Editing an antibody against the signal recognition particle 19 kDa protein

A phenylalanine on a helix, surrounded by isoleucines and charged side chains, marked this site on the signal recognition particle 19 kDa protein from Candidatus Bathyarchaeota archaeon. All structures and binding changes described here were computed rather than measured, and reflect how a structure prediction model judged each variant's interface.

Target sequence: MNQSKFLKPVHMRKIIVWPAYLNLKNSRSMGRRVPRHLAIENPSIEEIFKAAIDLNLSPEIVNKAYPKNWLEVRKAIVMNKKESKLKTLKEICLKIKQYRTLKHKPSRSNTPA

Starting antibody Fv: VH: QVQLVESGGGVVQPGRSLRLSCAASGFEILFAYMHWVRQAPGKGLEWVAVMYDLDDKTDYVDSVKGRFTISRDNSKNTLYLQMNRLRAEDTAVYYCARSNPYKDPRTGRTRGDAMDVWGQGTTVTVSS VL: DIQMTQSPSSLSASVGDRVTITCRASQGISNSLGWYQQKPGKAPKRLIYAASTLDSGVPSRFSGSGSGTEFTLTISSVQPEDFVTYYCLQYYSNPWTFGGGTKVEIK

This is the structural model for those sequences.
Amino acid sequence: MNQSKFLKPVHMRKIIVWPAYLNLKNSRSMGRRVPRHLAIENPSIEEIFKAAIDLNLSPEIVNKAYPKNWLEVRKAIVMNKKESKLKTLKEICLKIKQYRTLKHKPSRSNTPA
Amino acid sequence: QVQLVESGGGVVQPGRSLRLSCAASGFEILFAYMHWVRQAPGKGLEWVAVMYDLDDKTDYVDSVKGRFTISRDNSKNTLYLQMNRLRAEDTAVYYCARSNPYKDPRTGRTRGDAMDVWGQGTTVTVSS
Amino acid sequence: DIQMTQSPSSLSASVGDRVTITCRASQGISNSLGWYQQKPGKAPKRLIYAASTLDSGVPSRFSGSGSGTEFTLTISSVQPEDFVTYYCLQYYSNPWTFGGGTKVEIK
């Protein structure tokens, strides 16, 4: 778009991630952007946020018009990307799979720092 | 824009109760660490309590454990501090504050960063 | 509990002076140290987090250093608006604890 966006360091570039991008229940035409073998059945905003925190991607929750239906406002997550948007989405999926398979979930630290 | 607004302060007698509110806008409190910090007149800052992101887990400074309860209502995007059996030493300006979760690279655990957004404060005076 | 010993409790300086404020933690806190500025009647404002990371919009005359147990806030050339109170915060473990504060006064 403007020249300043192209001059920013790569680690400052943000992407928007919709739950539909990761959802196994969605076809590609319904918005899924990861392969089925990596996709998550009905991923929640909370799971995606937690994964983005664990991947050090500085996530923020937003309410925006959904691209497939701009009259509909949905929650999405703005975050930094790793090497590419697709790689970022795949890593989020892998983290969520890990959370769902753990018999004992790692707790949040009682120490805020 | 991100904003925190406290309310519910007042003058109460020792032994009474008071409930503080902190209305948040510009972000969702479910996804942040939310804190109460207080400052007695002419004194320094004292961290009081935290409500963690995503969970209902909480922690408190020892002097208020068993008397104060931090809670939130996500549908109203509002944090609360229920203060029971108030004492004179609880007299202070009470601030609501946000900190952001991050992954601590040393331990791999999610932690809260230093508080970045503060409300204006609400004054609680406990006197007979 | 981690005690934060902040020194000095007050200091006098002239505009343009270099000001140094220190905090010592009673045990190691890695880089989980923040610095706050508080003007009278106002909420604290974060200046620095992670010991040395300057917040957006904070003038470059402010800097932080240290790790482990010894931490320093430096104002390279103090300005008229800097004659206020400063606090460090350890956020390594609960309960989070502030230093006692440093009031910077005009000479």

Antibody residues carry H: or L: for the heavy or light chain and are numbered sequentially along each; target residues have no prefix. Each design was compared with its template, the best design up to that point.

In the starting CDR-H1 loop, H:Phe31 lay against Phe49, Ile45, Glu46 and Ile61, H:Leu30 met Glu46, and H:Glu28 formed a salt bridge with Lys75. CDR-H2 and CDR-H3 reached both the helix and the target's C-terminal tail, around Arg108.

H:Tyr52Lys/H:Gly112Ser was predicted to leave binding about the same, and the template stayed. In CDR-H2, the tyrosine had rested on Arg108 and Ser109, whereas lysine found no lasting partner; H:112 in CDR-H3 had none before or after. The antibody shifted, losing the H:Asp53 salt bridge to Arg108 and the packing of H:Thr110 against Ile53 and Arg108, which suggested that these tail contacts mattered little.

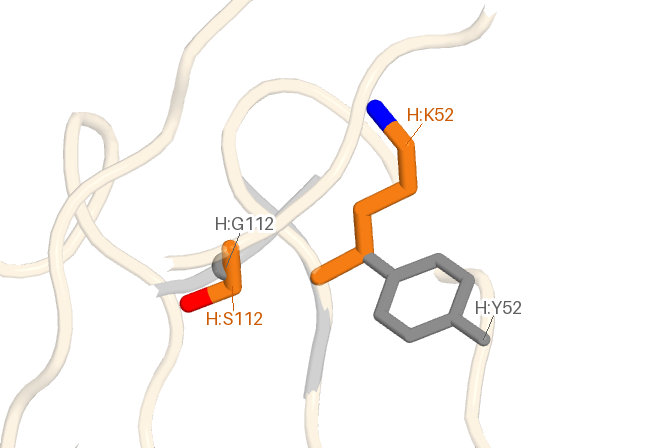
H:Tyr52Lys/H:Gly112Ser with the old antibody laid onto the new pose, old side chains gray and new ones orange; target residues, blue in close-ups, are too distant to appear here. Only one of the repeated predictions is pictured each time, with dashes for its possible hydrogen bonds; a bond that most other predictions lack is treated as absent in the text.

H:Lys103His/H:Gly112Trp, both in CDR-H3, was expected to hurt binding greatly and was dropped. The lysine had leaned on Asp54 and hydrogen-bonded to its backbone. The variant could not be placed reliably, so the loss of that contact could not be separated from the added bulk of tryptophan.

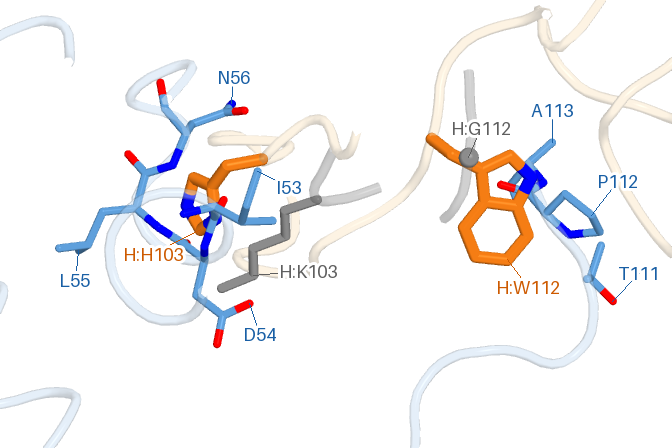
H:Lys103His/H:Gly112Trp on the template's pose, with Ile53 to Asn56 and Thr111 to Ala113.

H:Leu54Glu/H:Pro101Val was predicted to weaken binding sharply and was set aside. The CDR-H2 leucine had covered Glu46 and Phe49, and the CDR-H3 proline Phe49 and Ile53. No dependable pose emerged. Glutamate may have been repelled by Glu46, while replacing proline may have loosened its loop.

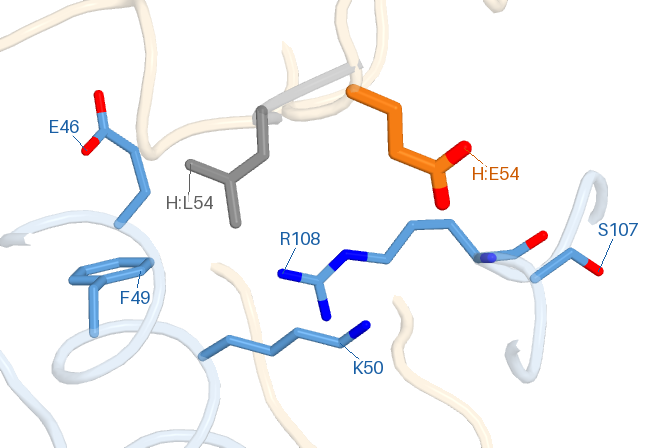
H:Leu54Glu on the template's pose, near Glu46, Phe49, Lys50 and Arg108.

In CDR-L3, L:Asn94Ser/L:Trp96Leu was predicted to impair binding severely and was not kept. The asparagine had only grazed Asn110 and Thr111, and the tryptophan had no stable target contact. The variant's placement was uncertain, and the old contacts did not explain so large a loss.

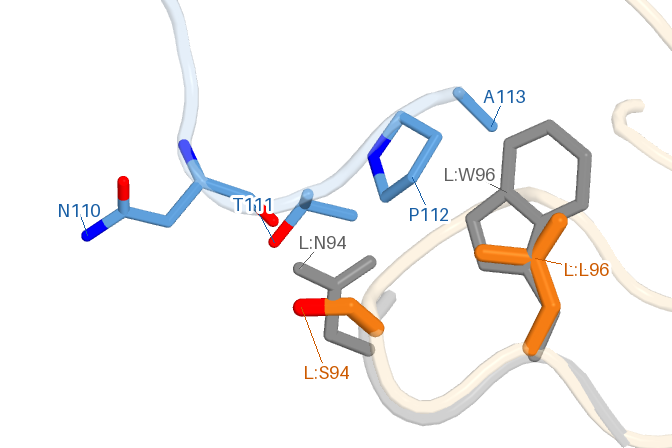
L:Asn94Ser/L:Trp96Leu on the template's pose, with Asn110 to Ala113.

With H:Tyr52His/H:Asp59Gly in CDR-H2, predicted binding was essentially unchanged, so the template remained. Histidine gave up the tyrosine's contacts with Arg108 and Ser109, and neither residue at H:59 engaged the target. As the pose moved, Arg108 also lost its salt bridge to H:Asp53 and its packing with H:Thr110. Again these tail contacts looked dispensable.

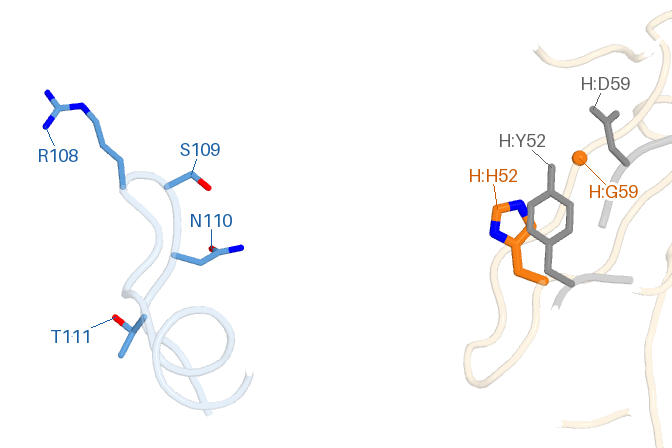
H:Tyr52His/H:Asp59Gly beside Arg108, Ser109, Asn110 and Thr111.

H:Tyr33Asp/L:Trp96Phe was expected to hurt badly and was discarded. The CDR-H1 tyrosine had merely brushed Arg108 and Ser109, and the variant had no trustworthy pose. Both designs that replaced L:Trp96 fared poorly, so it may have supported the antibody's own loops, although it was never edited alone.

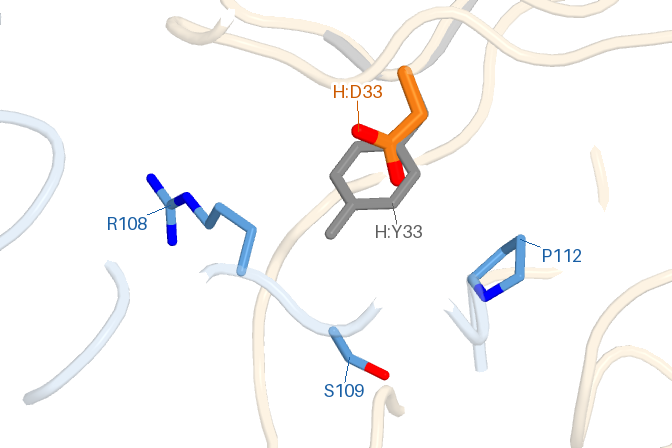
H:Tyr33Asp on the template's pose, near Arg108, Ser109 and Pro112.

H:Phe31Leu/H:Arg111Gln was predicted to weaken binding greatly and went no further. The phenylalanine had nestled among Ile45, Glu46, Phe49 and Ile61, while the CDR-H3 arginine only skimmed the tail. The new contacts were uncertain, but a smaller, nonaromatic leucine plausibly covered that largely hydrophobic patch less well.

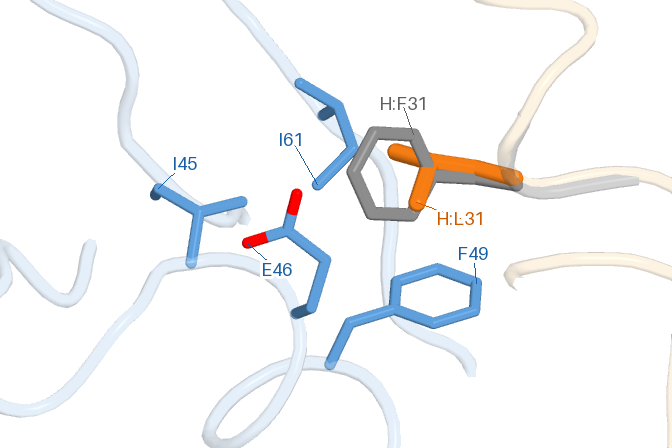
H:Phe31Leu on the template's pose, among Ile45, Glu46, Phe49 and Ile61.

H:Asp53Tyr/L:Asn94Tyr was predicted to strengthen binding greatly and became the template. In CDR-H2, H:53 exchanged its salt bridge with Arg108 for packing against Phe49, while L:Tyr94 made no lasting contact. The pose shifted, removing the packing of H:Tyr52 with Ser109, H:Pro101 with Phe49 and H:Thr110 with Arg108. Pairing aromatic rings on the helix was the likeliest benefit, though neither edit was tested separately.

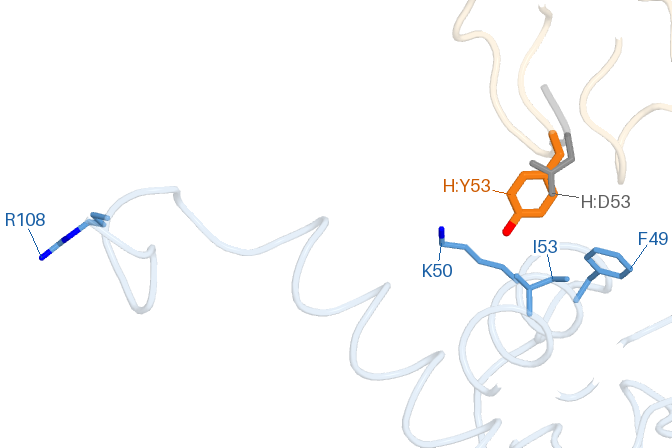
H:Asp53Tyr with Phe49, Lys50, Ile53 and Arg108.

In CDR-H1, H:Glu28Gln/H:Phe31Ile was predicted to impair binding heavily and was rejected. The model could not settle on a pose. Glutamine lacked the charge for the Lys75 salt bridge, and isoleucine lacked the broad ring that had spanned the patch around Phe49 and Ile61. Either loss could have been responsible.

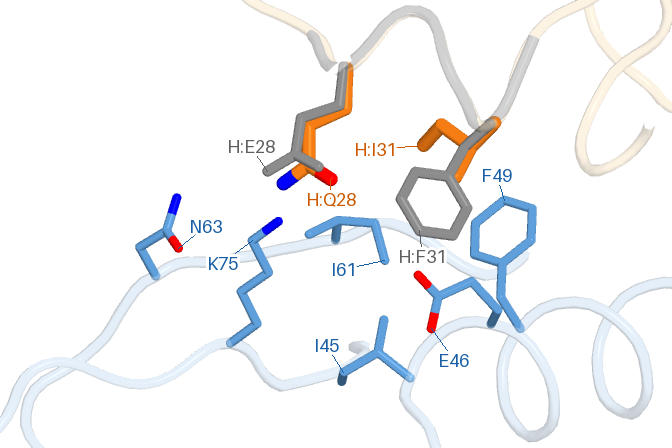
H:Glu28Gln/H:Phe31Ile on the template's pose, with Ile45, Glu46, Phe49, Ile61 and Lys75.

H:Leu30Tyr/H:Tyr53Phe was expected to hurt a great deal, and the template stood. Tyrosine at H:30 scarcely reached Glu46, where leucine had fitted closely. H:Phe53 still lay against Phe49, but the antibody moved, and H:Lys103 and H:Thr110 lost the hydrogen bonds they had made to Asp54 in the template. Extra bulk at H:30 or the missing hydroxyl at H:53 may have caused the shift.

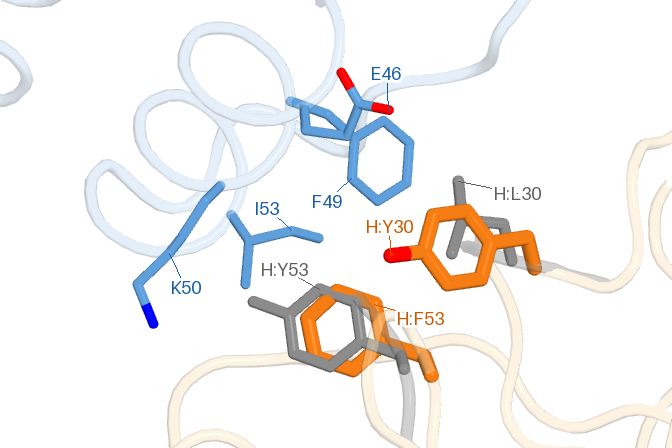
H:Leu30Tyr/H:Tyr53Phe beside Glu46, Phe49, Lys50 and Ile53.

H:Ala32Lys/H:Lys103Leu was predicted to improve binding and was carried forward as the template. In CDR-H1, where alanine had no partner, lysine formed a salt bridge with Glu60 on a target strand. Leucine at H:103 surrendered the hydrogen bond to the Asp54 backbone and only grazed Ile53, Asp54 and Asn56, but the edit also removed a positive charge close to Lys95. H:Tyr53 gained contact with Ile53. Better charge matching at either edited position could have contributed.

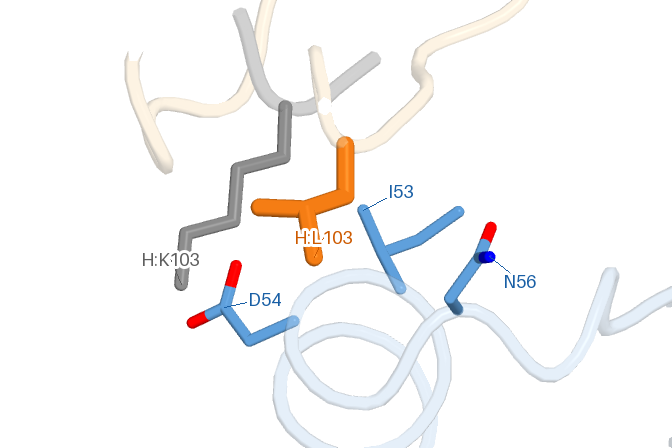
H:Lys103Leu near Ile53, Asp54 and Asn56.

H:Leu30Ile/H:Leu54Asn was predicted to weaken binding severely and was dropped. Both leucines had pressed against Glu46, and H:Leu54 also against Lys50; their replacements made only glancing contact. The pose changed, and H:Tyr53 left Ile53. Leucine's shape and nonpolar surface probably suited the carbon stems of these charged side chains.

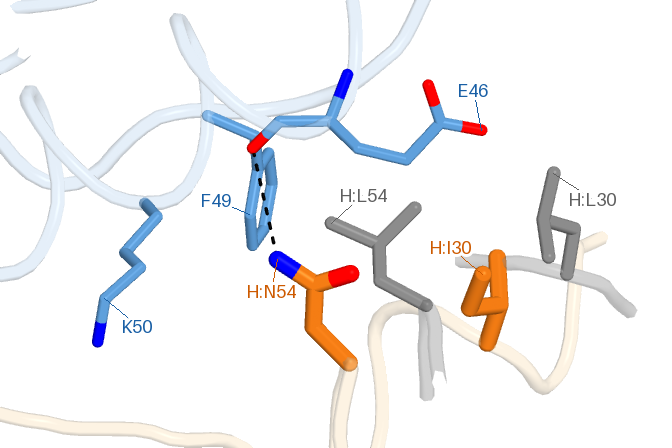
H:Leu30Ile/H:Leu54Asn with Glu46, Phe49 and Lys50.

H:Lys32Asp/H:Tyr102Ile was expected to hurt greatly and was not adopted. No reliable pose was found, but aspartate presumably turned the attraction to Glu60 into repulsion. H:Tyr102 had no persistent target contact, though it might have helped shape CDR-H3.

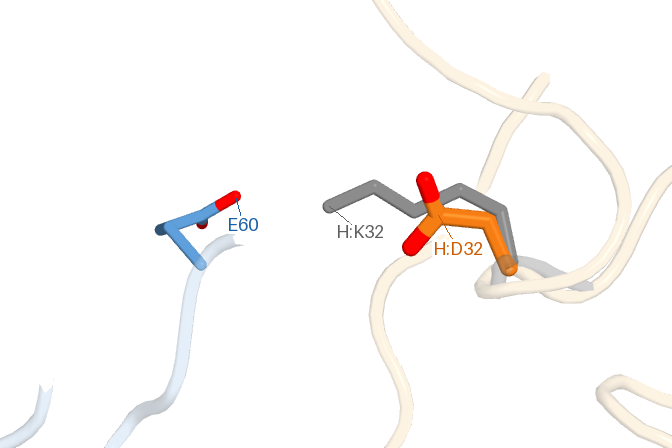
H:Lys32Asp on the template's pose, beside Glu60.

H:Leu54Glu/H:Leu103Val was predicted to impair binding sharply, leaving the template in place. Glutamate stayed against Glu46 but lost Lys50, while valine sat more closely on Ile53 and Asp54 than leucine had. In the shifted pose, H:Tyr53 and H:Thr110 came off Ile53, and the H:Thr110 hydrogen bond to Asp54 broke. As in the earlier design with H:Glu54, placing an acid beside Glu46 was a plausible cause.

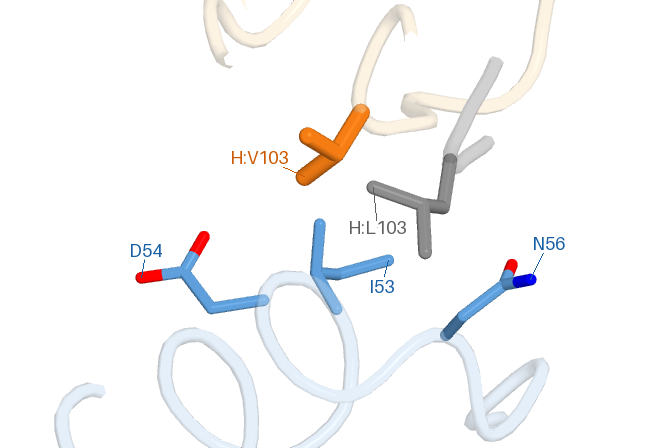
H:Leu103Val beside Ile53, Asp54 and Asn56.

The best design overall carried H:Ala32Lys/H:Asp53Tyr/H:Lys103Leu/L:Asn94Tyr. Together these edits were predicted to strengthen binding greatly over the start, with a confidently modelled interface.

Final sequence: VH: QVQLVESGGGVVQPGRSLRLSCAASGFEILFKYMHWVRQAPGKGLEWVAVMYYLDDKTDYVDSVKGRFTISRDNSKNTLYLQMNRLRAEDTAVYYCARSNPYLDPRTGRTRGDAMDVWGQGTTVTVSS VL: DIQMTQSPSSLSASVGDRVTITCRASQGISNSLGWYQQKPGKAPKRLIYAASTLDSGVPSRFSGSGSGTEFTLTISSVQPEDFVTYYCLQYYSYPWTFGGGTKVEIK

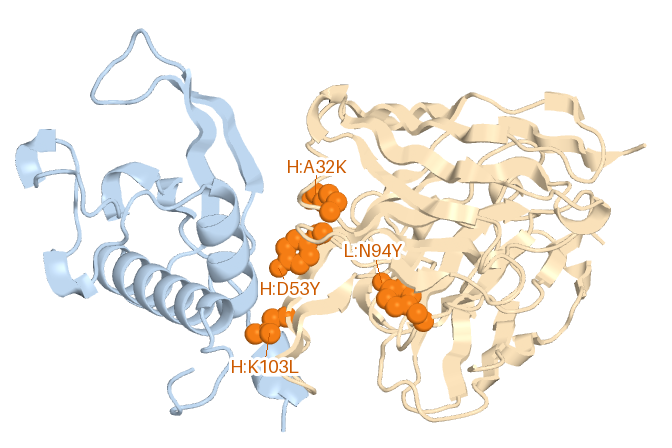
The final complex, with the target pale blue, the antibody pale orange and side chains that differ from the start as orange spheres.

The predictions favored a heavy chain that covered the hydrophobic patch around Phe49, with aromatic rings at H:Phe31 and H:Tyr53 and leucines at H:30 and H:54 lying along Glu46. H:Pro101 and H:Thr110 covered Ile53, and the threonine also hydrogen-bonded to Asp54. Complementary charges completed the site, pairing H:Glu28 with Lys75 and H:Lys32 with Glu60, whereas contacts with the tail appeared expendable.

Because edits came in pairs, preferences at single positions remained inferences. With that caution, the predictions argued against aliphatic replacements for H:Phe31, acids at H:32 or H:54, asparagine at H:54, a bulkier or beta-branched residue at H:30, and replacing L:Trp96 merely because it lacked a target contact.